# Reshaping a minibinder against a winged helix-turn-helix regulator

The target is a winged helix-turn-helix transcriptional regulator from Verrucomicrobiales, possibly just one domain of it.

Target sequence: MAFAKTEQFDPEIIEMATFASALSHPARITLLKYLLDHPDCRCSELVDTLPLSQPSCSRHLAELRKAGLVEGSQMGNEVRYHLKSERIKRFCDAFHCTLNP

The 93-residue starting minibinder: MSEKEKVFEELMAISEELVKRLKEKLEEGASIEEMFLYIYAVIQYGLILHEFEMGKIDSEKAIEELIELLAKIKDKVIEELRERLEEILNRVS

This is the structural model for those sequences.
């Protein structure tokens, strides 16, 4: 019997699970906390300030973009990153998590 | 690799299994109430691990909190993860 195998999931539960997966790695929490205070950063600025290698930073930013928590904007030859802050705040309120007190 | 780095990597491996379990429960069509348990656990696990990485809590404290967190979920896979955490705690205590 497989009638529940592919049933429609509530989009909000999928978004919550995506948010949880994004927060499952401390490097991504570090990136989110930093971007809350320093919008519009380049990956190079993040690497220079945070204990992350360039490949690690790029990988985690890609995961955060895929999760819809971070956006990239083209500025010259570089991408600048900023948070989808309203989305993050809503999820953090729901799960009593504080990324920036 | 330092002792702290070794512990961190072990805790990260368990985090990855916890996320995998969350995804399995989602694919199984678990109830909204059940899904909240796994979502909450993944989020809190990540936050505790972040505090450990930042040096705000030591290995013993972090692992004790993770054990307590996972004890709230009645799931055989999660019990195995908790047992791995207890083994790590015994080594660092």
């Amino acid at each position: 019997m497989a009638f529940a195998k592919t049933e429609q999931f509530d989009p909000e539960i999928i978004e919550m699970a995506t948010f949880a997966s994004a927060l499952s790695h401390p490097a991504r929490i570090t990136l989110l906390k930093y971007l809350l205070d320093h919008p519009d950063c380049r990956c190079s600025e993040l690497v220079d300030t945070l204990p992350l290698s360039q490949p690690s930073c790029s990988r985690h930013l890609a995961e955060l973009r895929k999760a819809g928590l971070v956006e990239g904007s083209q500025m010259g030859n570089e991408v600048r990153y900023h948070l989808k802050s309203e989305r993050i705040k809503r999820f953090c309120d729901a799960f009593h998590c504080t990324l920036n007190p | 690799m330092s002792e702290k780095e070794k512990v961190f990597e072990e805790l990260m491996a368990i985090s990855e299994e916890l996320v995998k379990r969350l995804k399995e429960k989602l694919e199984e069509g678990a109830s909204i109430e059940e899904m909240f348990l796994y979502i909450y656990a993944v989020i809190q696990y990540g936050l505790i691990l972040h505090e450990f990485e930042m040096g705000k809590i030591d290995s013993e404290k972090a692992i004790e909190e993770l054990i307590e967190l996972l004890a709230k979920i009645k799931d055989k896979v999660i019990e195995e993860l908790r047992e791995r955490l207890e083994e790590i705690l015994n080594r660092v205590s």

The binder lays two helices against the target. From the first, Phe8 and Met12 meet target Pro26, Ser15 hydrogen-bonds to the backbone of target Ser24, and Leu22 and Leu26 reach target Ala17 and Phe9. The second runs hydrophobic side chains across target Ile13, Met16, Ala20 and Phe95, while its His50 sits against target Pro26, Ile29, Thr30 and Lys33.

All structures and binding outcomes here are computed, and none has been measured. Each round changes the working design, the best so far, and is compared with it.

## Round 1

Problem: Is Leu22→Ile/Leu26→Gln/Glu28→Asp predicted to loosen the binder's hold?

Solution: Yes, greatly. The two leucines cover target Ala17 and Phe9, while Glu28 has no lasting contact. The variant cannot be placed reliably, so its contacts are unknown, but altering both hydrophobic contacts may be the cost.

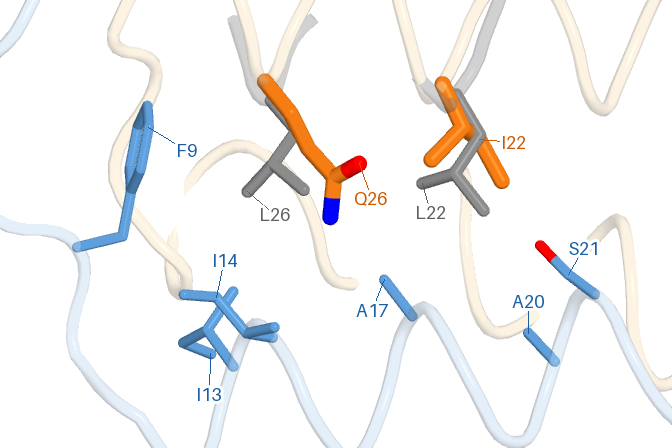
Leu26→Gln/Leu22→Ile overlaid on the earlier pose near target Phe9 and Ala17, with old side chains gray, new ones orange and target residues blue. Each close-up shows one of several predicted models, with close polar atoms joined by dashes; the text counts only contacts that most of the models share.

## Round 2

Problem: Is the Met35→Gln/Ile39→Ala variant expected to bind worse?

Solution: Yes, far worse, with no dependable pose. Met35 rests on target Ile13, and Ile39 on target Met16, Ala17 and Phe95. A polar amide and a lone methyl group probably leave this greasy patch poorly covered.

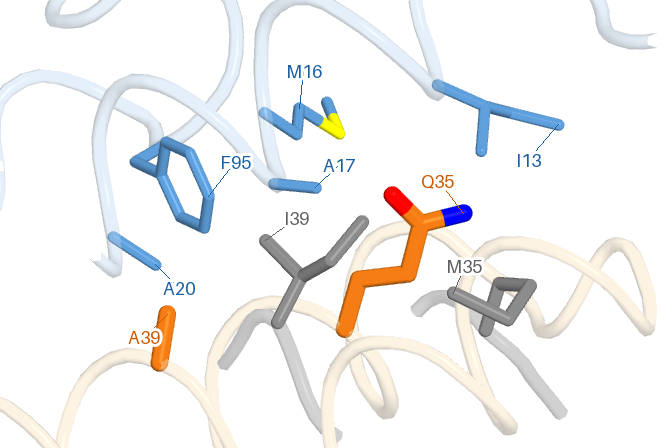
Ile39→Ala/Met35→Gln beside target Ile13, Met16, Ala17 and Phe95.

## Round 3

Problem: Does Phe8→Met/Leu26→Arg/Ile39→Met weaken or strengthen predicted binding?

Solution: It weakens it sharply, and the pose becomes uncertain. The swaps take a ring off target Pro26, put a charge where leucine meets target Phe9, and trade branched Ile39 for a flexible chain. Any of these could be responsible.

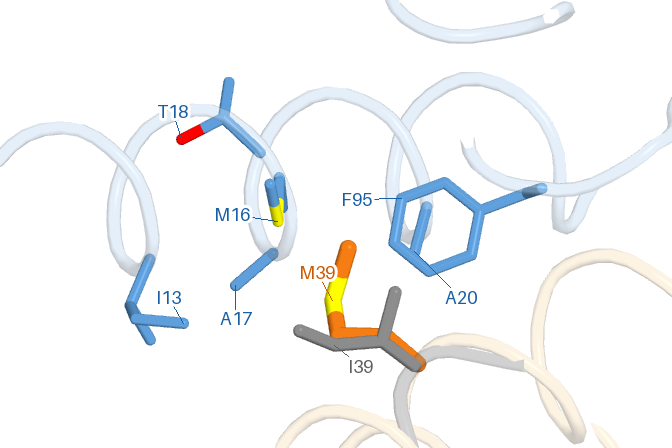
Ile39→Met overlaid on the earlier pose near target Met16, Ala17 and Phe95.

## Round 4

Problem: Does Leu22→Phe/Glu27→Asp/Leu49→Asn bind more tightly than the working design in the model?

Solution: No, much less tightly, without a clear placement. Phenylalanine may crowd Leu22's spot against target Ala17, and asparagine is a polar substitute for Leu49 against target Pro26. Glu27 only brushes the target.

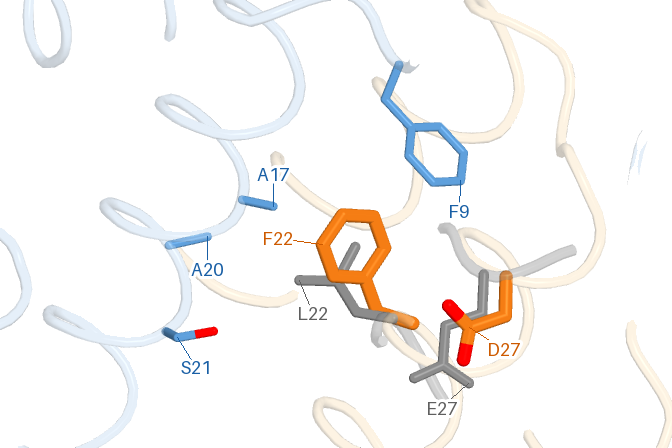
Leu22→Phe/Glu27→Asp overlaid on the earlier pose near target Phe9 and Ala17.

## Round 5

Problem: Does Val42→Ile/Leu49→Phe/His50→Phe reduce the computed hold?

Solution: Yes, heavily, and no trustworthy pose emerges. Val42 meets target Ala20, while Leu49 and His50 share target Pro26. Every replacement is larger, so crowding is plausible. Phenylalanine also lacks histidine's polar nitrogens beside target Thr30 and Lys33.

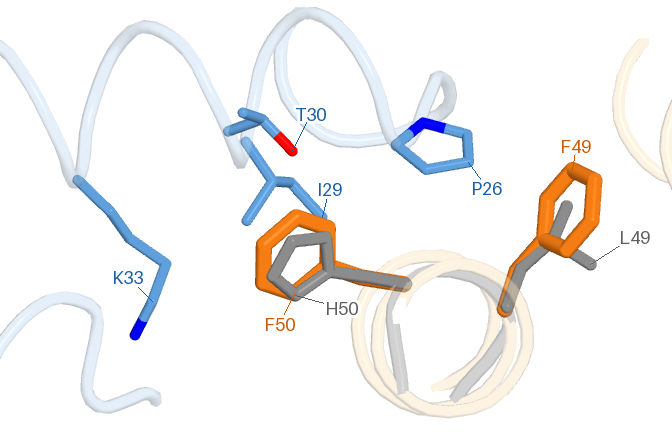
His50→Phe/Leu49→Phe overlaid on the earlier pose near target Pro26, Thr30 and Lys33.

## Round 6

Problem: Is Phe36→Ser/Asp58→Ser predicted to bind worse?

Solution: No, better, and it becomes the working design. Phe36 lies against target Ile13, Met16 and Phe95, whereas serine just grazes Phe95. Loop position 58 has no lasting contact either way, and binder Lys56 now sits near the like-charged target Lys33. These contacts don't explain the gain, but the ring at 36 appears dispensable.

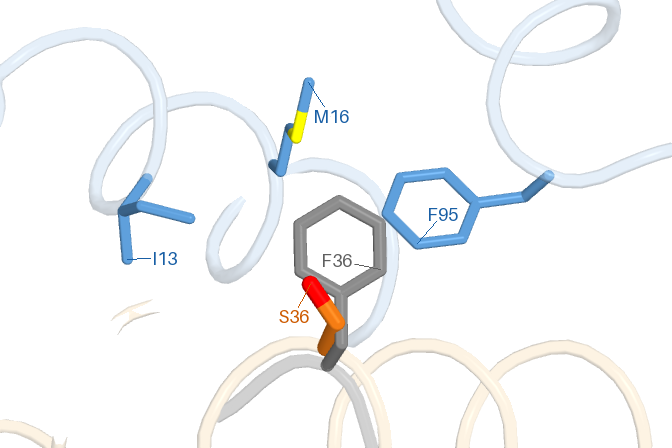
Phe36→Ser beside target Ile13, Met16 and Phe95.

## Round 7

Problem: Does Phe8→Tyr/Gly29→Gln/Lys56→Arg weaken or strengthen modelled binding?

Solution: It weakens it greatly, leaving the pose unresolved. Tyrosine adds a hydroxyl to the ring that meets target Pro26, and arginine keeps the positive charge that lies near target Lys33. Losing Gly29 may also strain the binder's loop, since glycine allows unusual backbone angles.

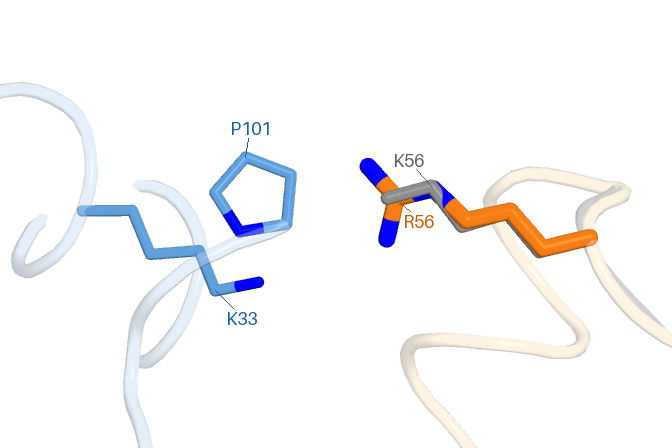
Lys56→Arg overlaid on the earlier pose near target Lys33 and Pro101.

## Round 8

Problem: Is Ile32→Tyr/Gln44→Arg/Glu53→Phe expected to bind more tightly than the working design?

Solution: Yes, more tightly, and all three swaps carry forward. Tyr32 keeps the contact with target Ile13, and Arg44 gives up glutamine's glancing contacts. Phe53 settles against target Pro26, which glutamate only skims, and binder Lys56 no longer sits close to target Lys33. Aromatic rings pair well with proline, so both the new contact and the eased repulsion may help.

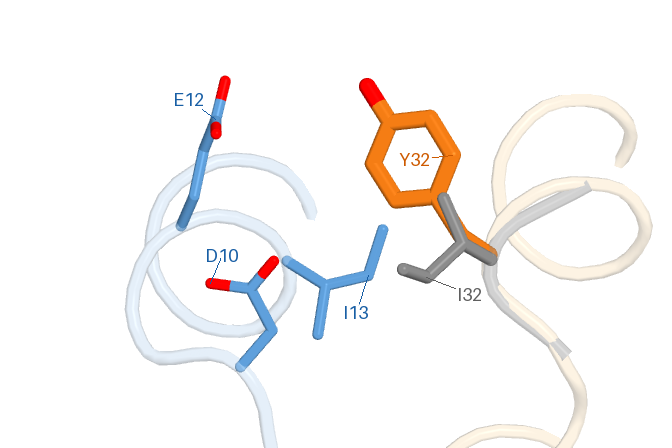
Ile32→Tyr beside target Asp10, Glu12 and Ile13.

## Round 9

Problem: Does Tyr32→Phe/Met35→Ile/Ile39→Thr loosen the predicted hold?

Solution: Yes, severely, and the binder has no reliable placement. All three original residues touch target Ile13, with Ile39 also reaching target Met16, Ala17 and Phe95. Smaller, polar threonine looks ill suited there, though the other swaps may contribute.

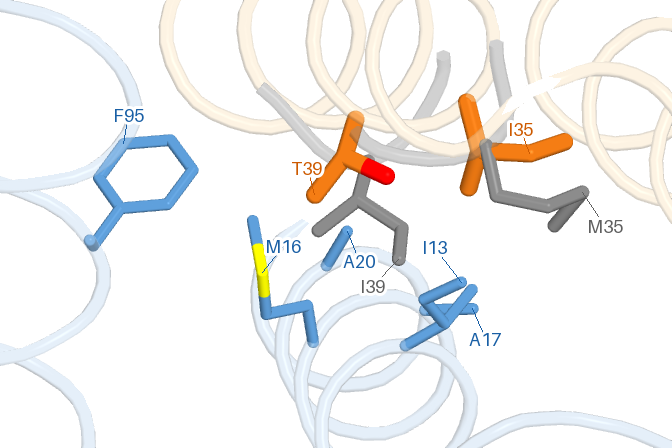
Ile39→Thr/Met35→Ile beside target Ile13, Met16, Ala17 and Phe95.

## Round 10

Problem: Is Lys23→Thr/Leu49→Ile/Phe53→Tyr going to bind worse in the model?

Solution: Yes, far worse. Ile49 still meets target Pro26, but Tyr53 leaves it and only brushes target Pro51. Thr23 loses lysine's faint contact with target Ser21. The ring's departure from Pro26 is the clearest change and may account for part of the drop.

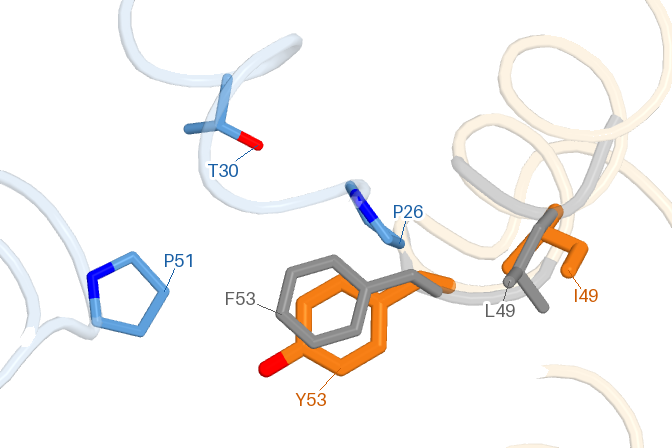
Phe53→Tyr/Leu49→Ile with target Pro26, Thr30 and Pro51.

## Round 11

Problem: Does Met12→Gln/Tyr40→Arg/Ile43→Phe weaken or strengthen computed binding?

Solution: It weakens it greatly. Gln12 keeps target His25 but loses Pro26. Arg40 stays against target Phe95 and adds a hydrogen bond to its backbone, and binder Val19 gains target Ser21. Phe43 abandons target Phe19, Ala20 and Phe95 for Leu23, Phe91, Cys97 and Leu99. The new contacts seem a poor exchange for the original fit.

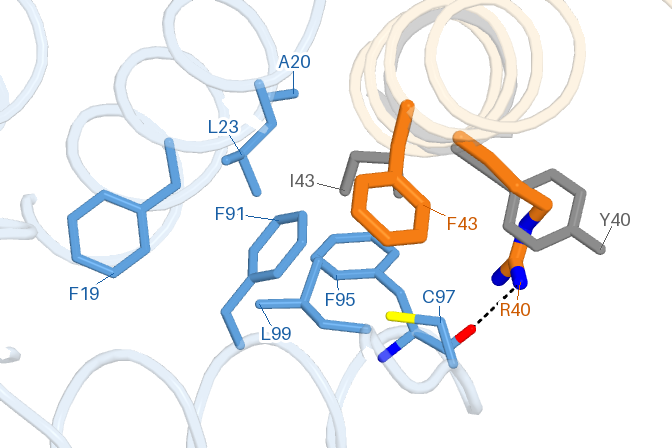
Ile43→Phe/Tyr40→Arg among target Phe19, Leu23, Phe91 and Phe95.

## Round 12

Problem: Is Leu22→Ala/Ile43→Phe/Phe53→Ile predicted to bind more tightly than the working design?

Solution: No, much less tightly, with an uncertain pose. Alanine shortens the reach toward target Ala17, and isoleucine removes a ring from target Pro26. Phe43 appears in a second large loss, suggesting that it is too bulky, though it never changes alone.

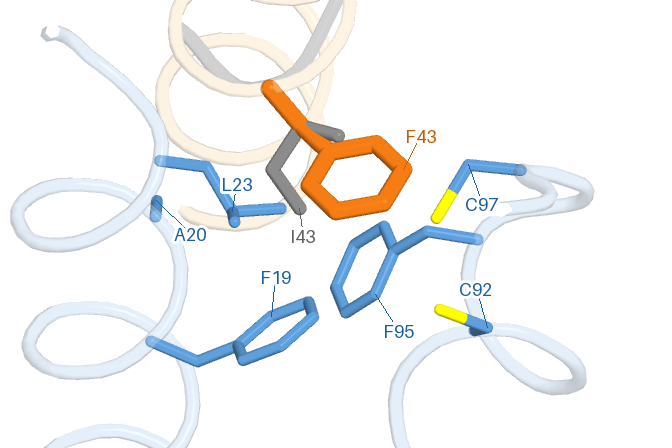
Ile43→Phe overlaid on the earlier pose near target Phe19, Ala20 and Phe95.

## Round 13

Problem: Does Met12→Ser/Leu26→Trp/Leu47→Asp reduce the modelled hold?

Solution: Yes, drastically, and no convincing pose remains. Serine is probably too short to span target His25 and Pro26. Tryptophan adds bulk where leucine meets target Phe9, and aspartate replaces a hydrophobic contact with target Cys97 with a charge.

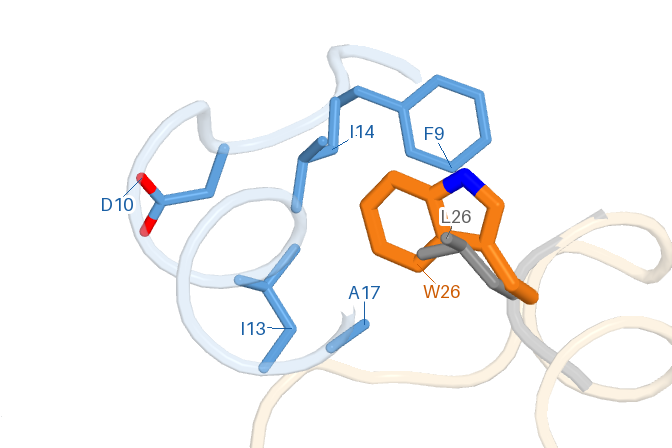
Leu26→Trp overlaid on the earlier pose near target Phe9, Ile13 and Ile14.

## Round 14

Problem: Is Glu17→Ala/Leu26→Met/Tyr32→Lys expected to bind worse?

Solution: No, better, giving a new working design. Met26 trades target Phe9 for Ile13, Ile14 and Ala17. Lys32 keeps target Ile13 and adds salt bridges to target Asp10 and Glu12. Binder position 17 stays out of the interface, and Ile39 loses target Ile13. The gain plausibly comes from methionine's flexible reach, from lysine pairing a greasy stem with a charged tip, or from both.

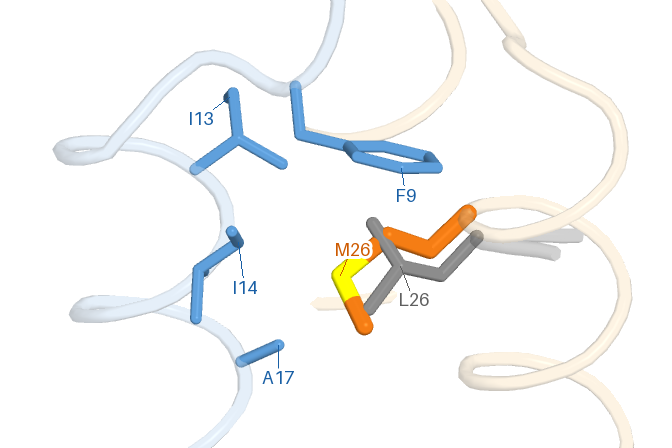
Leu26→Met beside target Phe9, Ile13, Ile14 and Ala17.

## Round 15

Problem: Does Ser15→Tyr/Val19→Phe/Val42→Ile weaken or strengthen predicted binding?

Solution: It weakens it sharply, and the placement is unreliable. Ser15 hydrogen-bonds to the backbone of target Ser24, Val19 skims target Ser21 and Ser24, and Val42 meets target Ala20. This stretch may have little room for larger side chains, and tyrosine is unlikely to reproduce serine's short-range bond.

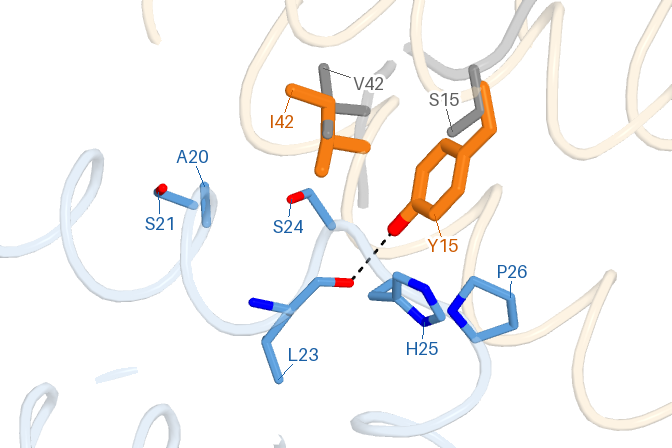
Ser15→Tyr/Val42→Ile overlaid on the earlier pose near target Ala20 and Ser24.

## Round 16

Problem: Does Phe8→Leu/Leu22→Val/Ile39→Leu bind more tightly than the working design in the model?

Solution: No, less tightly. Leu8 only grazes target Pro26, and Val22 loses target Ala17, while Leu39 keeps isoleucine's partners. Elsewhere, binder His50 gains packing against target Thr30, and Ile43 loses target Cys97. The shorter reach at 8 and 22 may explain the decline.

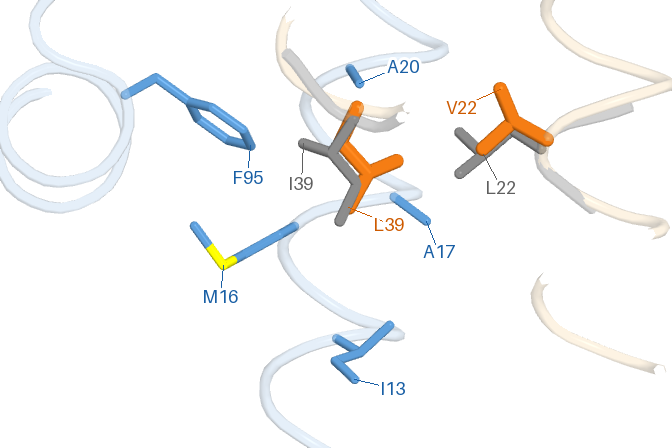
Ile39→Leu/Leu22→Val beside target Met16, Ala17 and Phe95.

## The resulting design

The best design comes from round 14, with a confidently modelled interface and far better predicted binding than the start. It carries Glu17→Ala/Leu26→Met/Ile32→Lys/Phe36→Ser/Gln44→Arg/Glu53→Phe/Asp58→Ser.

Final sequence: MSEKEKVFEELMAISEALVKRLKEKMEEGASKEEMSLYIYAVIRYGLILHEFFMGKISSEKAIEELIELLAKIKDKVIEELRERLEEILNRVS

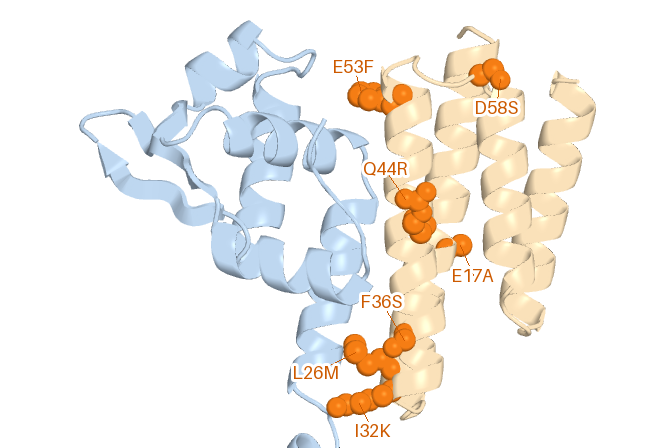
The final complex, with the target pale blue, the binder pale orange and side chains that differ from the start as orange spheres.

## What this target wants

Since swaps always come in groups, each position's lesson is an inference. The predictions favor medium-sized hydrophobic side chains along the target's helix from Ile13 to Leu23: binder Leu22, Met26, Met35, Ile39, Val42 and Ile43, with the two isoleucines also reaching target Phe95. Binder position 36 can be small.

Around target His25 and Pro26, they favor binder Phe8, Met12, Leu49 and Phe53. Polar groups belong where they have partners: binder Ser15 at the backbone of target Ser24, His50 hydrogen-bonding to target Thr30, and Lys32 beside target Asp10 and Glu12.

The predictions argue against extra bulk at binder positions 15, 42 and 43, against shrinking 22 or 39, and against polar replacements at 12, 26, 35, 39, 47 or 49. Even conservative swaps appear in losing variants, so shape seems to matter here as well as hydrophobicity.